# Fitting a minibinder to a loop and strand surface

The target is a 2'-5' RNA ligase superfamily protein from Microcella. The site, formed largely by loops and strands, mixes small nonpolar patches with exposed backbone and charged side chains. How can a helical, 63-residue binder cover the greasy parts while satisfying the polar groups that it displaces from water?

Target sequence: MLRFAVVSFLEPVALDSEYAAGALPLHVTLLSSASTDADLGQVAEAVEQAVAAFPGFAARGGDDEEHDDGTEVTLLDEAGEIVDAHRALIGELRDLGVRVDDPGRVGRGFRPAVSITAEERIERGERVELRAVAILDCAPEGDGSRRRVIDQMPLL

Starting binder: MSKKEKNYRELFEFYMEKTEKTKSREEKKRWYRSLAMLATYMEDFPELLKEIEEYIKKVKKEL

Folding the sequences together gives this model.
């Protein structure tokens, strides 16, 4: 069973690199953690199909939001294309028996945002341009505290 | 050379090494996609961009 997420990093990361779950470089989540019995090749093909119509995403930093667990994100304004990409991902992944860990974060509950780290954040009003998507393994070797970059692809 | 350009060149060289050493077609596709991804960040570095695009074209013919 693959546990995965789909994100877009603001700067390029290395394939097969690993991070602690709370230490990912700045990114936008396109699909939060989910599981499937499909293999990586099937998931990667679905992701590629879902984003094929999008030559990149542009958005702007909006208000910060603090989640119940104390983590913070910067919500994105003008993010309609990111919302559309999220919907396309859900559509393409449906046939792979994908189950999302938090159903409240999909569809109408999806709110595009950039992560905030101890070292780095975007500013309110800052233009964000996303150029690629990545697939993360959310439990490398069964360890849910780790994230591994297991695939990447360009937007257009 | 800027620090950003140096980092991108190091990542490009890493991806070339992995692509050349990988014998599996499926694994080579992962590295190929990563090369294509990296190129999207190189618009400000035209010489580096030209190098990676030439390499990507070569790899594409082999897939």
């Amino acid at each position: 069973m693959l546990r995965f997420a789909v994100v877009s990093f603001l700067e390029p990361v290395a394939l097969d690199s690993e991070y602690a779950a709370g230490a990912l470089p700045l990114h936008v989540t396109l699909l939060s953690s989910a599981s499937t019995d499909a293999d990586l090749g099937q998931v990667a093909e679905a992701v590629e199909q879902a984003v094929a119509a999008f030559p990149g995403f542009a958005a702007r930093g909006g208000d910060d939001e603090e989640h119940d667990d104390g983590t913070e994100v910067t919500l994105l304004d003008e993010a309609g294309e990111i919302v559309d990409a999220h919907r396309a991902l859900i559509g393409e992944l449906r046939d792979l028996g994908v189950r999302v860990d938090d159903p409240g974060r999909v569809g109408r509950g999806f709110r595009p945002a950039v992560s905030i780290t101890a070292e780095e954040r975007i500013e309110r009003g800052e233009r964000v341009e996303l150029r690629a998507v990545a697939i993360l393994d959310c439990a490398p070797e069964g360890d849910g505290s780790r994230r591994r970059v297991i695939d990447q692809m360009p937007l257009l | 050379m800027s620090k950003k350009e140096k980092n991108y060149r190091e990542l490009f060289e890493f991806y070339m090494e992995k692509t050349e050493k990988t014998k599996s077609r499926e694994e080579k596709k992962r590295w190929y996609r990563s090369l294509a991804m990296l190129a999207t960040y190189m618009e400000d570095f035209p010489e580096l961009l030209k190098e990676i695009e030439e390499y990507i074209k070569k790899v594409k013919k082999e897939l």

Every structure and outcome here comes from computation, not experiment. Each variant is compared with the working design, the best so far, and only a predicted improvement is carried forward. Substitutions always refer to the binder.

## 1. Tyr15→Lys/Arg33→Asn/Leu38→Phe/Glu43→Lys

Binder Tyr15, in helix 1, hydrogen-bonds to target Gln152 and the backbone of Val13 and Leu15. In helix 2, Arg33 pairs with target Asp151 and touches Met153, while Leu38 meets target Pro12. Loop residue Glu43 pairs with target Arg131. Does this variant match, exceed or fall short of the starting design?

Prediction: It falls far short.

Lys15 and Asn33 only graze the target, while Phe38 still meets target Pro12. Lys43 pairs with target Glu129 but sits near the like-charged Arg131. Lost contacts and repulsion probably both contribute.

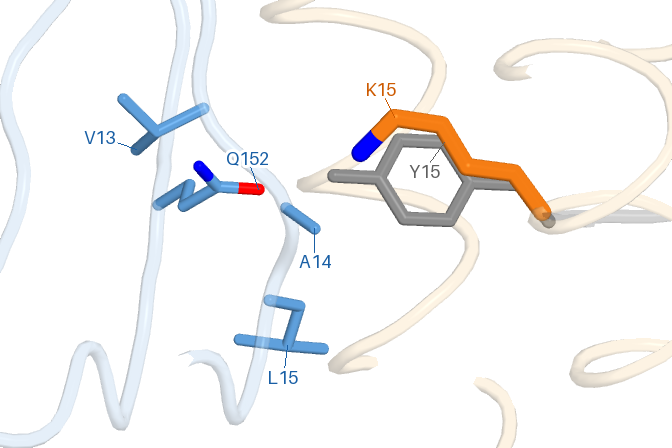
Tyr15→Lys beside target Val13, Ala14, Leu15 and Gln152, with the old side chain gray, the new one orange and target residues blue. Only one of the repeated predictions is pictured each time, with dashes for its possible hydrogen bonds; only those that persist from model to model count as bonds in the text.

## 2. Arg33→Tyr/Leu38→Ala/Tyr41→Arg/Glu43→Asp

Binder Arg33 and Glu43 form salt bridges, and Leu38 covers target Pro12. Tyr41, in helix 2, hydrogen-bonds to the target's Phe9 backbone and lies against Glu11, Pro12 and Arg131. Is this an improvement or a regression?

Prediction: A large regression.

No reliable binding arrangement emerges. Plausibly, Tyr33 forfeits a charge pair, Ala38 covers less surface, and Arg41 repels target Arg131.

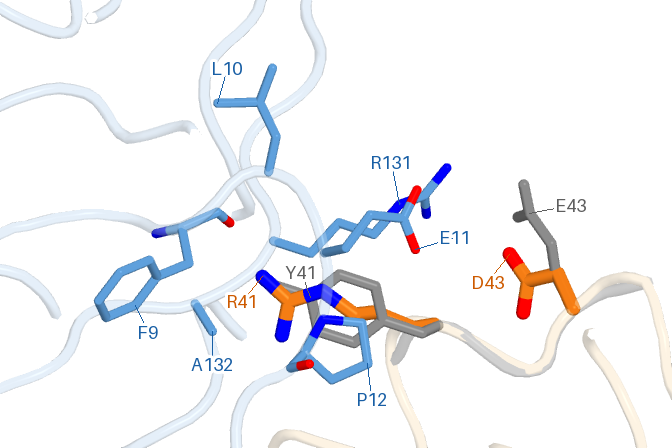
Tyr41→Arg/Glu43→Asp laid onto the earlier design's pose, near target Phe9, Pro12 and Arg131.

## 3. Phe14→Val/Ala36→Gly/Tyr41→Arg

Binder Phe14, in helix 1, brushes target Leu15. Ala36, in helix 2, rests on target Pro154, and Tyr41 spans target Pro12 and Arg131. Do these substitutions make a better binder?

Prediction: No, a much worse one.

The binder's placement is again uncertain. The recurring Arg41 is a suspect, although glycine also tends to destabilize helices.

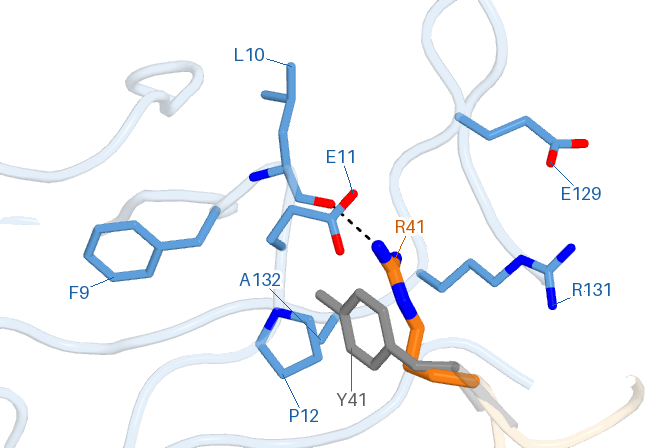
Tyr41→Arg near target Phe9, Pro12, Glu129 and Arg131.

## 4. Phe14→Gln/Glu27→Asp/Thr40→Val

Binder Phe14 lies at the interface's edge, and Glu27, in helix 2, has no steady target partner. Thr40, late in that helix, touches target Pro154 and makes a backbone hydrogen bond with Arg131. Would you expect this version to outperform the working design?

Prediction: Yes, it is the better binder, and it becomes the working design.

Gln14 skims target Ala14, Asp27 stays off the interface, and Val40 leans on target Arg131. Valine resembles threonine without the hydroxyl and may suit arginine's hydrocarbon stem, but no substitution can be credited alone.

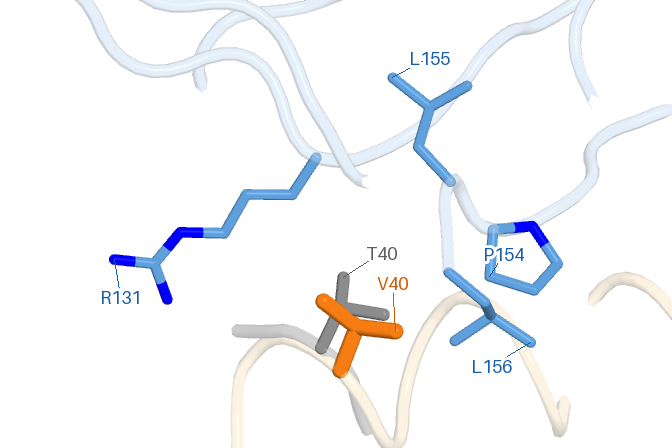
Thr40→Val beside target Arg131 and Pro154.

## 5. Ser34→Phe/Ala36→Val/Leu38→Ile/Tyr41→His

Along helix 2, Ser34 hydrogen-bonds to target Gln152 and touches Leu15. Binder Ala36 meets target Pro154, Leu38 meets Pro12, and Tyr41 meets Pro12, Arg131 and Ala132. Do these changes affect binding?

Prediction: They seem to: binding weakens greatly.

The complex cannot be modelled with confidence. Phenylalanine may be too large for serine's place, and histidine lacks tyrosine's reach.

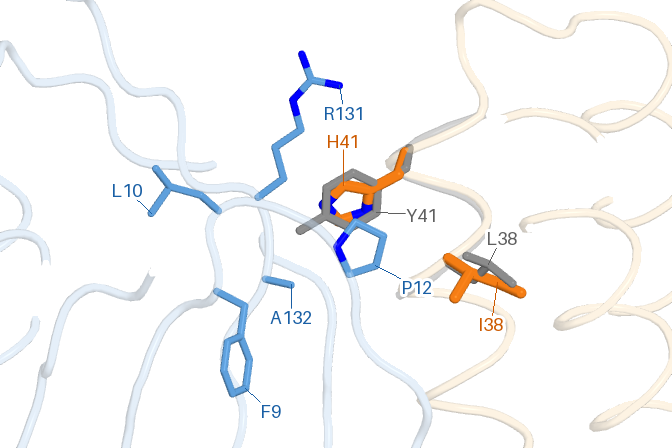
Tyr41→His/Leu38→Ile near target Phe9, Pro12 and Arg131.

## 6. Lys4→Arg/Gln14→Arg/Tyr15→Phe/Arg33→Glu

Binder Lys4, early in helix 1, pairs with target Glu11, and Gln14 skims target Ala14. Tyr15 lies on target Ala14 and Leu15 and hydrogen-bonds through its hydroxyl. Arg33 pairs with target Asp151. Does this variant loosen the hold?

Prediction: Yes, the hold is greatly reduced.

There is no dependable structure to inspect. Glu33 would face target Asp151 with like charge, a likely penalty that leaves the other substitutions hard to judge.

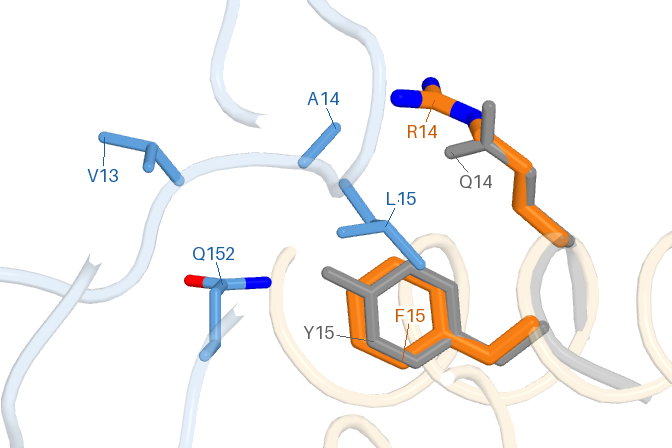
Tyr15→Phe/Gln14→Arg laid onto the earlier design's pose, near target Val13, Ala14, Leu15 and Gln152.

## 7. Tyr15→Glu/Ser34→Gly/Ala36→Val

Binder Tyr15 and Ser34 both contact target Leu15 and Gln152, while Ala36 touches target Pro154. Does the variant retain, exceed or fall short of the working design's binding?

Prediction: It falls well short.

Glu15 and Gly34 make only glancing contact. Val36 still reaches target Pro154, but binder Arg33 loses touch with target Met153. As with lysine, a charged side chain at 15 seems a poor replacement for a ring over nonpolar surface.

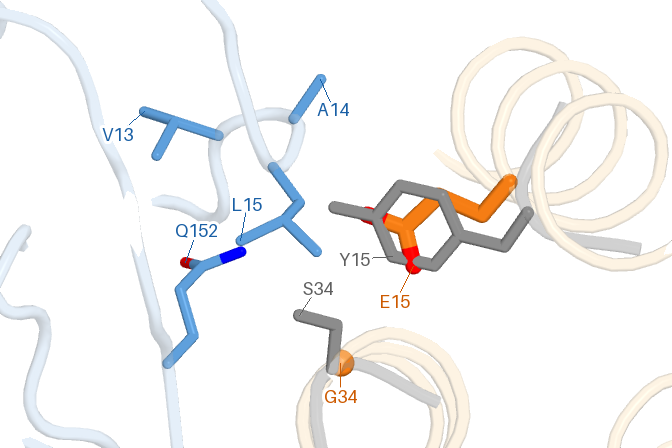
Tyr15→Glu/Ser34→Gly beside target Val13, Ala14, Leu15 and Gln152.

## 8. Lys18→Gln/Trp31→Val/Met42→Leu/Lys57→Ala

Binder Trp31, in helix 2, rests on target Leu15. Lys18 in helix 1, Met42 in a loop and Lys57 in helix 3 make no lasting target contact. Is the result an improvement or a regression?

Prediction: An improvement, so all four substitutions are kept.

Gln18 hydrogen-bonds to the target's Leu15 backbone as binder Tyr15 gives up its own bond there. The smaller Val31 still touches that leucine, while Leu42 and Ala57 remain off the interface. Glutamine's amide suits exposed backbone and may help, though its effect is not isolated.

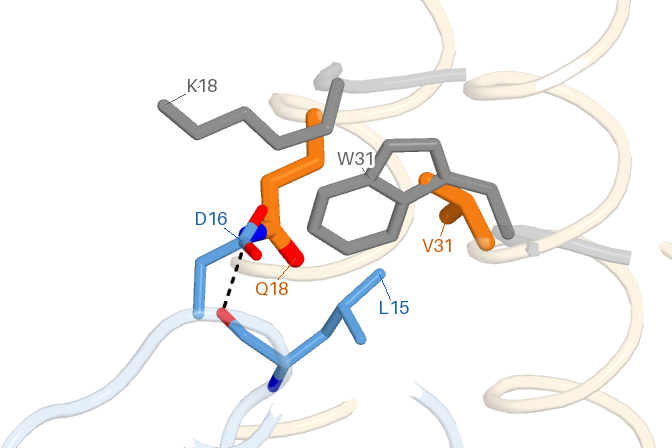
Trp31→Val/Lys18→Gln beside target Leu15 and Asp16.

## 9. Ala36→Gly/Val40→Ala/Glu43→Leu

Binder Ala36 touches target Pro154, and Val40 lies against target Arg131. Glu43 now has no steady partner. Does this make a better binder?

Prediction: No, a worse one.

Ala40 keeps contact with target Arg131, and Leu43 finds no partner. Gly36 nearly loses target Pro154, and binder Met37 loses it too. Hydrogen bonds gained elsewhere apparently fail to offset the thinner packing.

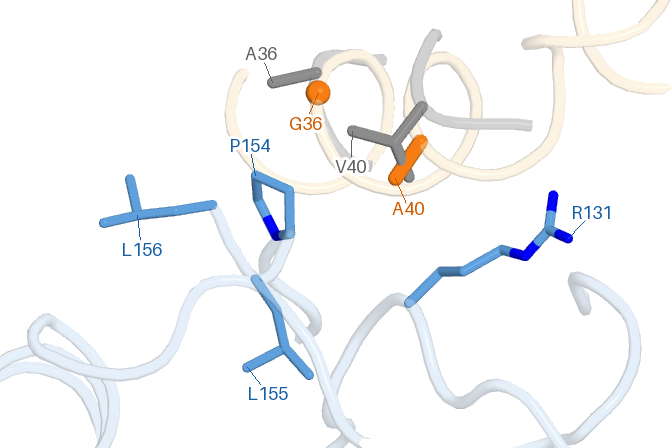
Val40→Ala/Ala36→Gly beside target Arg131 and Pro154.

## 10. Gln14→Thr/Val40→Ala/Glu53→Gln

Binder Gln14 brushes target Ala14, Val40 meets target Arg131, and Glu53, in helix 3, is off the interface. Is this version better than the working design?

Prediction: No, it is a poorer binder.

Thr14 and Gln53 have no steady partners, while Ala40 still touches target Arg131. Binder Tyr41 gains contacts, but Ser34 packs less against target Gln152 and Met37 again leaves target Pro154. The repeated pattern suggests that alanine is too small at 40.

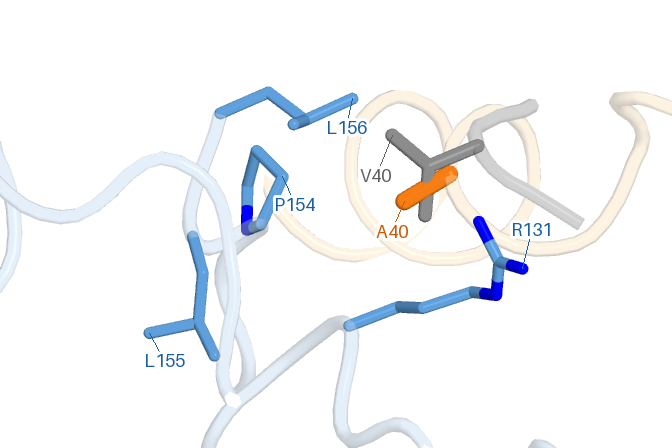
Val40→Ala beside target Arg131 and Pro154.

## 11. Gln14→Ile/Arg30→Trp/Val40→Asp

Binder Arg30, in helix 2, pairs with target Asp16, hydrogen-bonds to the Ile150 backbone and lies against Leu15 and Asp151. Gln14 is peripheral, and Val40 meets target Arg131. Does binding change?

Prediction: It appears to weaken sharply.

No trustworthy pose results. Tryptophan cannot reproduce arginine's salt bridge, and Asp40 puts a charge where valine packed, so either could be responsible.

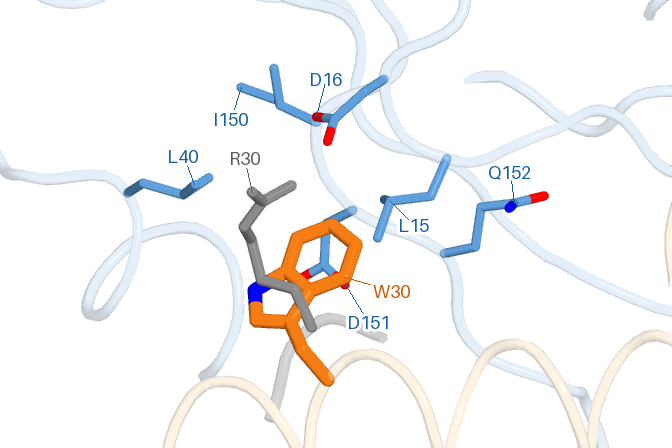
Arg30→Trp near target Leu15, Asp16, Ile150 and Asp151.

## 12. Lys4→Ile/Arg33→Thr/Ala36→Arg

Binder Lys4 and Arg33 form salt bridges with target Glu11 and Asp151, respectively, and Ala36 touches target Pro154. Is the hold reduced?

Prediction: Yes, it is weaker.

Ile4 makes no steady contact. Thr33 hydrogen-bonds to target Asp151 and the Gln152 backbone, while Arg36 still meets target Pro154. These neutral hydrogen bonds probably repay only part of the lost charge pairing.

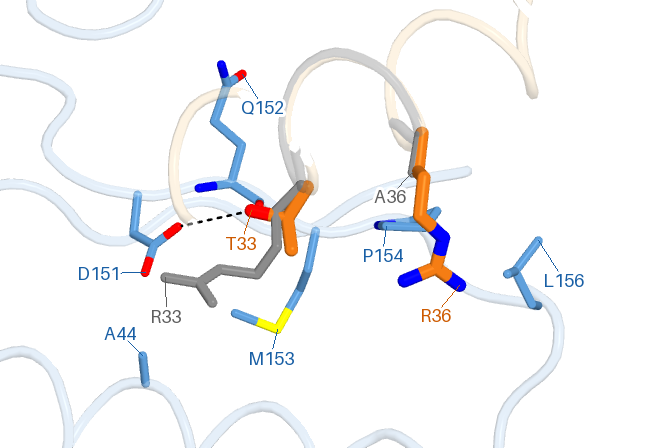
Arg33→Thr/Ala36→Arg beside target Asp151, Gln152 and Pro154.

## 13. Tyr15→Phe/Arg25→Tyr/Lys29→Leu

Binder Tyr15 covers target Ala14 and Leu15 and hydrogen-bonds to Gln152 and the Val13 backbone. Arg25 and Lys29, in helix 2, lack steady target contacts. Does this variant match, exceed or fall short of the working design?

Prediction: It exceeds it and takes its place.

Phe15 keeps the packing without the hydrogen bonds, and Tyr25 and Leu29 stay off the interface. Binder Tyr41 gains contact with target Glu11, while Met37 loses target Pro154. The contacts do not clearly explain the gain. They do suggest that the hydroxyl at 15 is dispensable, and that variant 6 suffered mainly from its other substitutions.

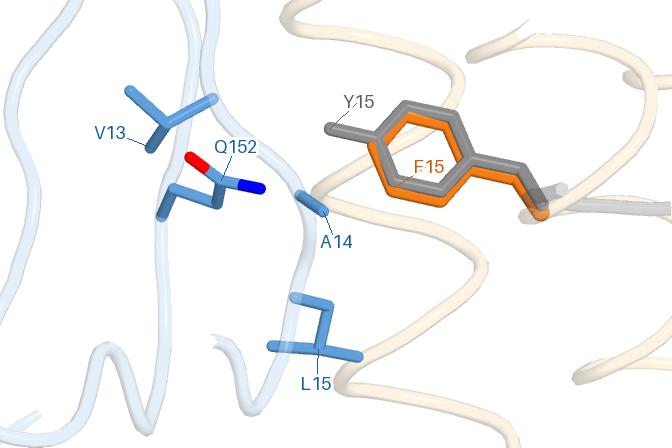
Tyr15→Phe beside target Val13, Ala14, Leu15 and Gln152.

## 14. Leu11→Val/Arg30→Leu/Tyr41→His

Binder Leu11, in helix 1, covers target Pro12 and Ala14. Arg30 pairs with target Asp16, and Tyr41 reaches the target's Phe9 backbone while packing on nearby residues. Improvement or regression?

Prediction: A severe regression.

The binder has no well-defined position. Each new side chain is shorter and Leu30 is uncharged, so the interface probably loosens in several places.

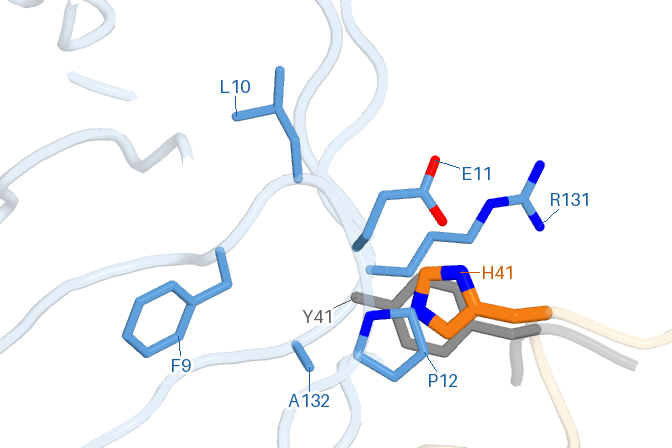
Tyr41→His near target Phe9, Glu11, Pro12 and Arg131.

## 15. Leu11→Arg/Gln18→Trp/Arg33→Val

Binder Leu11 sits on target Pro12 and Ala14, and Gln18 bonds to the target's Leu15 backbone. Arg33 engages target Asp151 and Met153. Do these substitutions make a better binder?

Prediction: No, a far worse one.

No convincing complex forms in the model. Arg11 would bring charge onto a nonpolar patch, while Trp18 and Val33 likely sacrifice well-matched polar contacts.

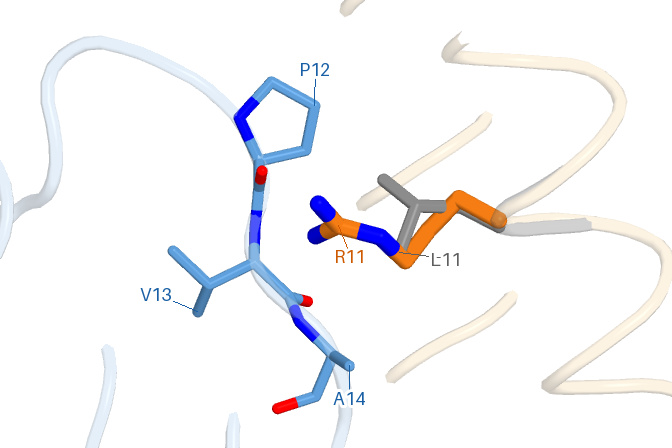
Leu11→Arg laid onto the earlier design's pose, near target Pro12, Val13 and Ala14.

## 16. Val31→Ile/Ser34→Tyr/Tyr41→Trp

Binder Val31 touches target Leu15, Ser34 hydrogen-bonds to target Gln152, and Tyr41 lies across target Glu11, Pro12, Arg131 and Ala132. Does this version outperform the working design?

Prediction: No, it is much poorer.

Its placement is unreliable. Position 31 once held tryptophan, so crowding more likely comes from Tyr34 or Trp41, which also lacks tyrosine's hydroxyl.

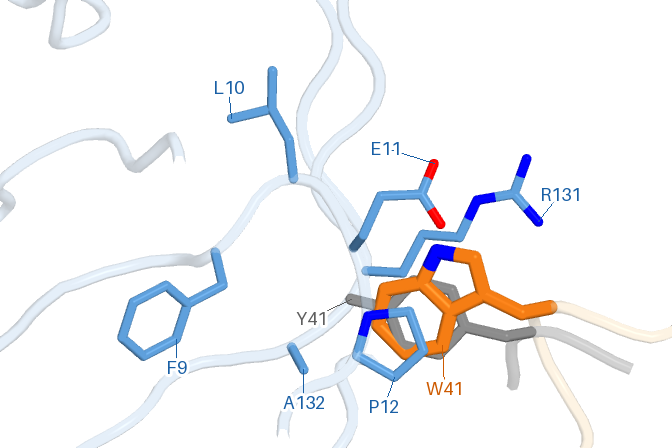
Tyr41→Trp near target Phe9, Pro12, Arg131 and Ala132.

## 17. Leu11→His/Val40→Thr/Glu43→Pro

Binder Leu11 covers target Pro12 and Ala14, Val40 meets target Arg131 and Pro154, and Glu43 grazes that arginine. Is binding affected?

Prediction: It seems so: binding weakens.

His11 hydrogen-bonds to the target's Pro12 backbone and touches Pro12 and Val13, but leaves Ala14. Thr40 keeps valine's packing and adds hydrogen bonding to the target's Arg131 backbone, while Pro43 stays marginal. Polar groups must shed water to bind, which may cost more than these bonds return.

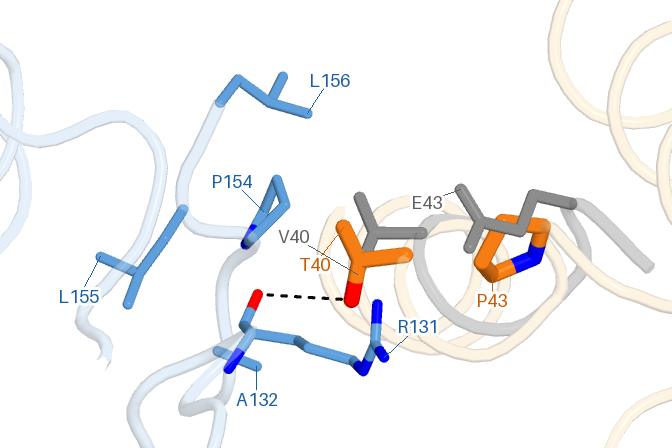
Val40→Thr/Glu43→Pro beside target Arg131, Ala132 and Pro154.

## What this target wants from a binder

The best design is variant 13, which also carries the substitutions of variants 4 and 8. It is predicted to bind far better than the start, with a confidently modelled interface.

Final binder: MSKKEKNYRELFEQFMEQTEKTKSYEDKLRVYRSLAMLAVYLEDFPELLKEIEEYIAKVKKEL

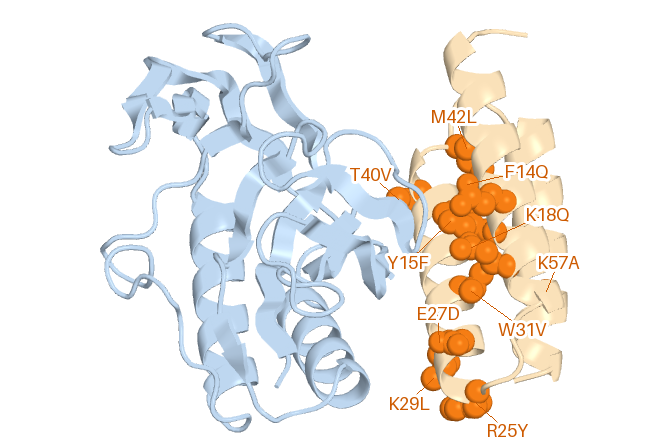
The final complex, with the target pale blue, the binder pale orange and side chains that differ from the start as orange spheres.

Because substitutions came in groups, preferences at single positions are inferences. The predictions favor nonpolar cover for target Pro12, Ala14 and Leu15, supplied by binder Tyr8, Leu11, Phe15, Val31, Met37 and Leu38. Near target Pro154 and Arg131, they favor the compact binder residues Ala36 and Val40.

Around this packing, they favor positive charges facing acids: binder Lys4 at target Glu11, Arg30 at Asp16, and Arg33 at Asp151. Neutral hydrogen bonds come from binder Tyr8 to target Glu11, Gln18 to the Leu15 backbone, Ser34 to Gln152, and Tyr41 to the Phe9 backbone. Every variant replacing binder Arg30, Arg33, Ser34 or Tyr41 is predicted to be worse.

The predictions argue against charges at binder positions 11 and 15, large rings at 34, glycine at 34 or 36, alanine at 40, and like charges facing target Asp151 or Arg131. Extra hydrogen bonds bring no assured gain, especially when they replace packing or a salt bridge.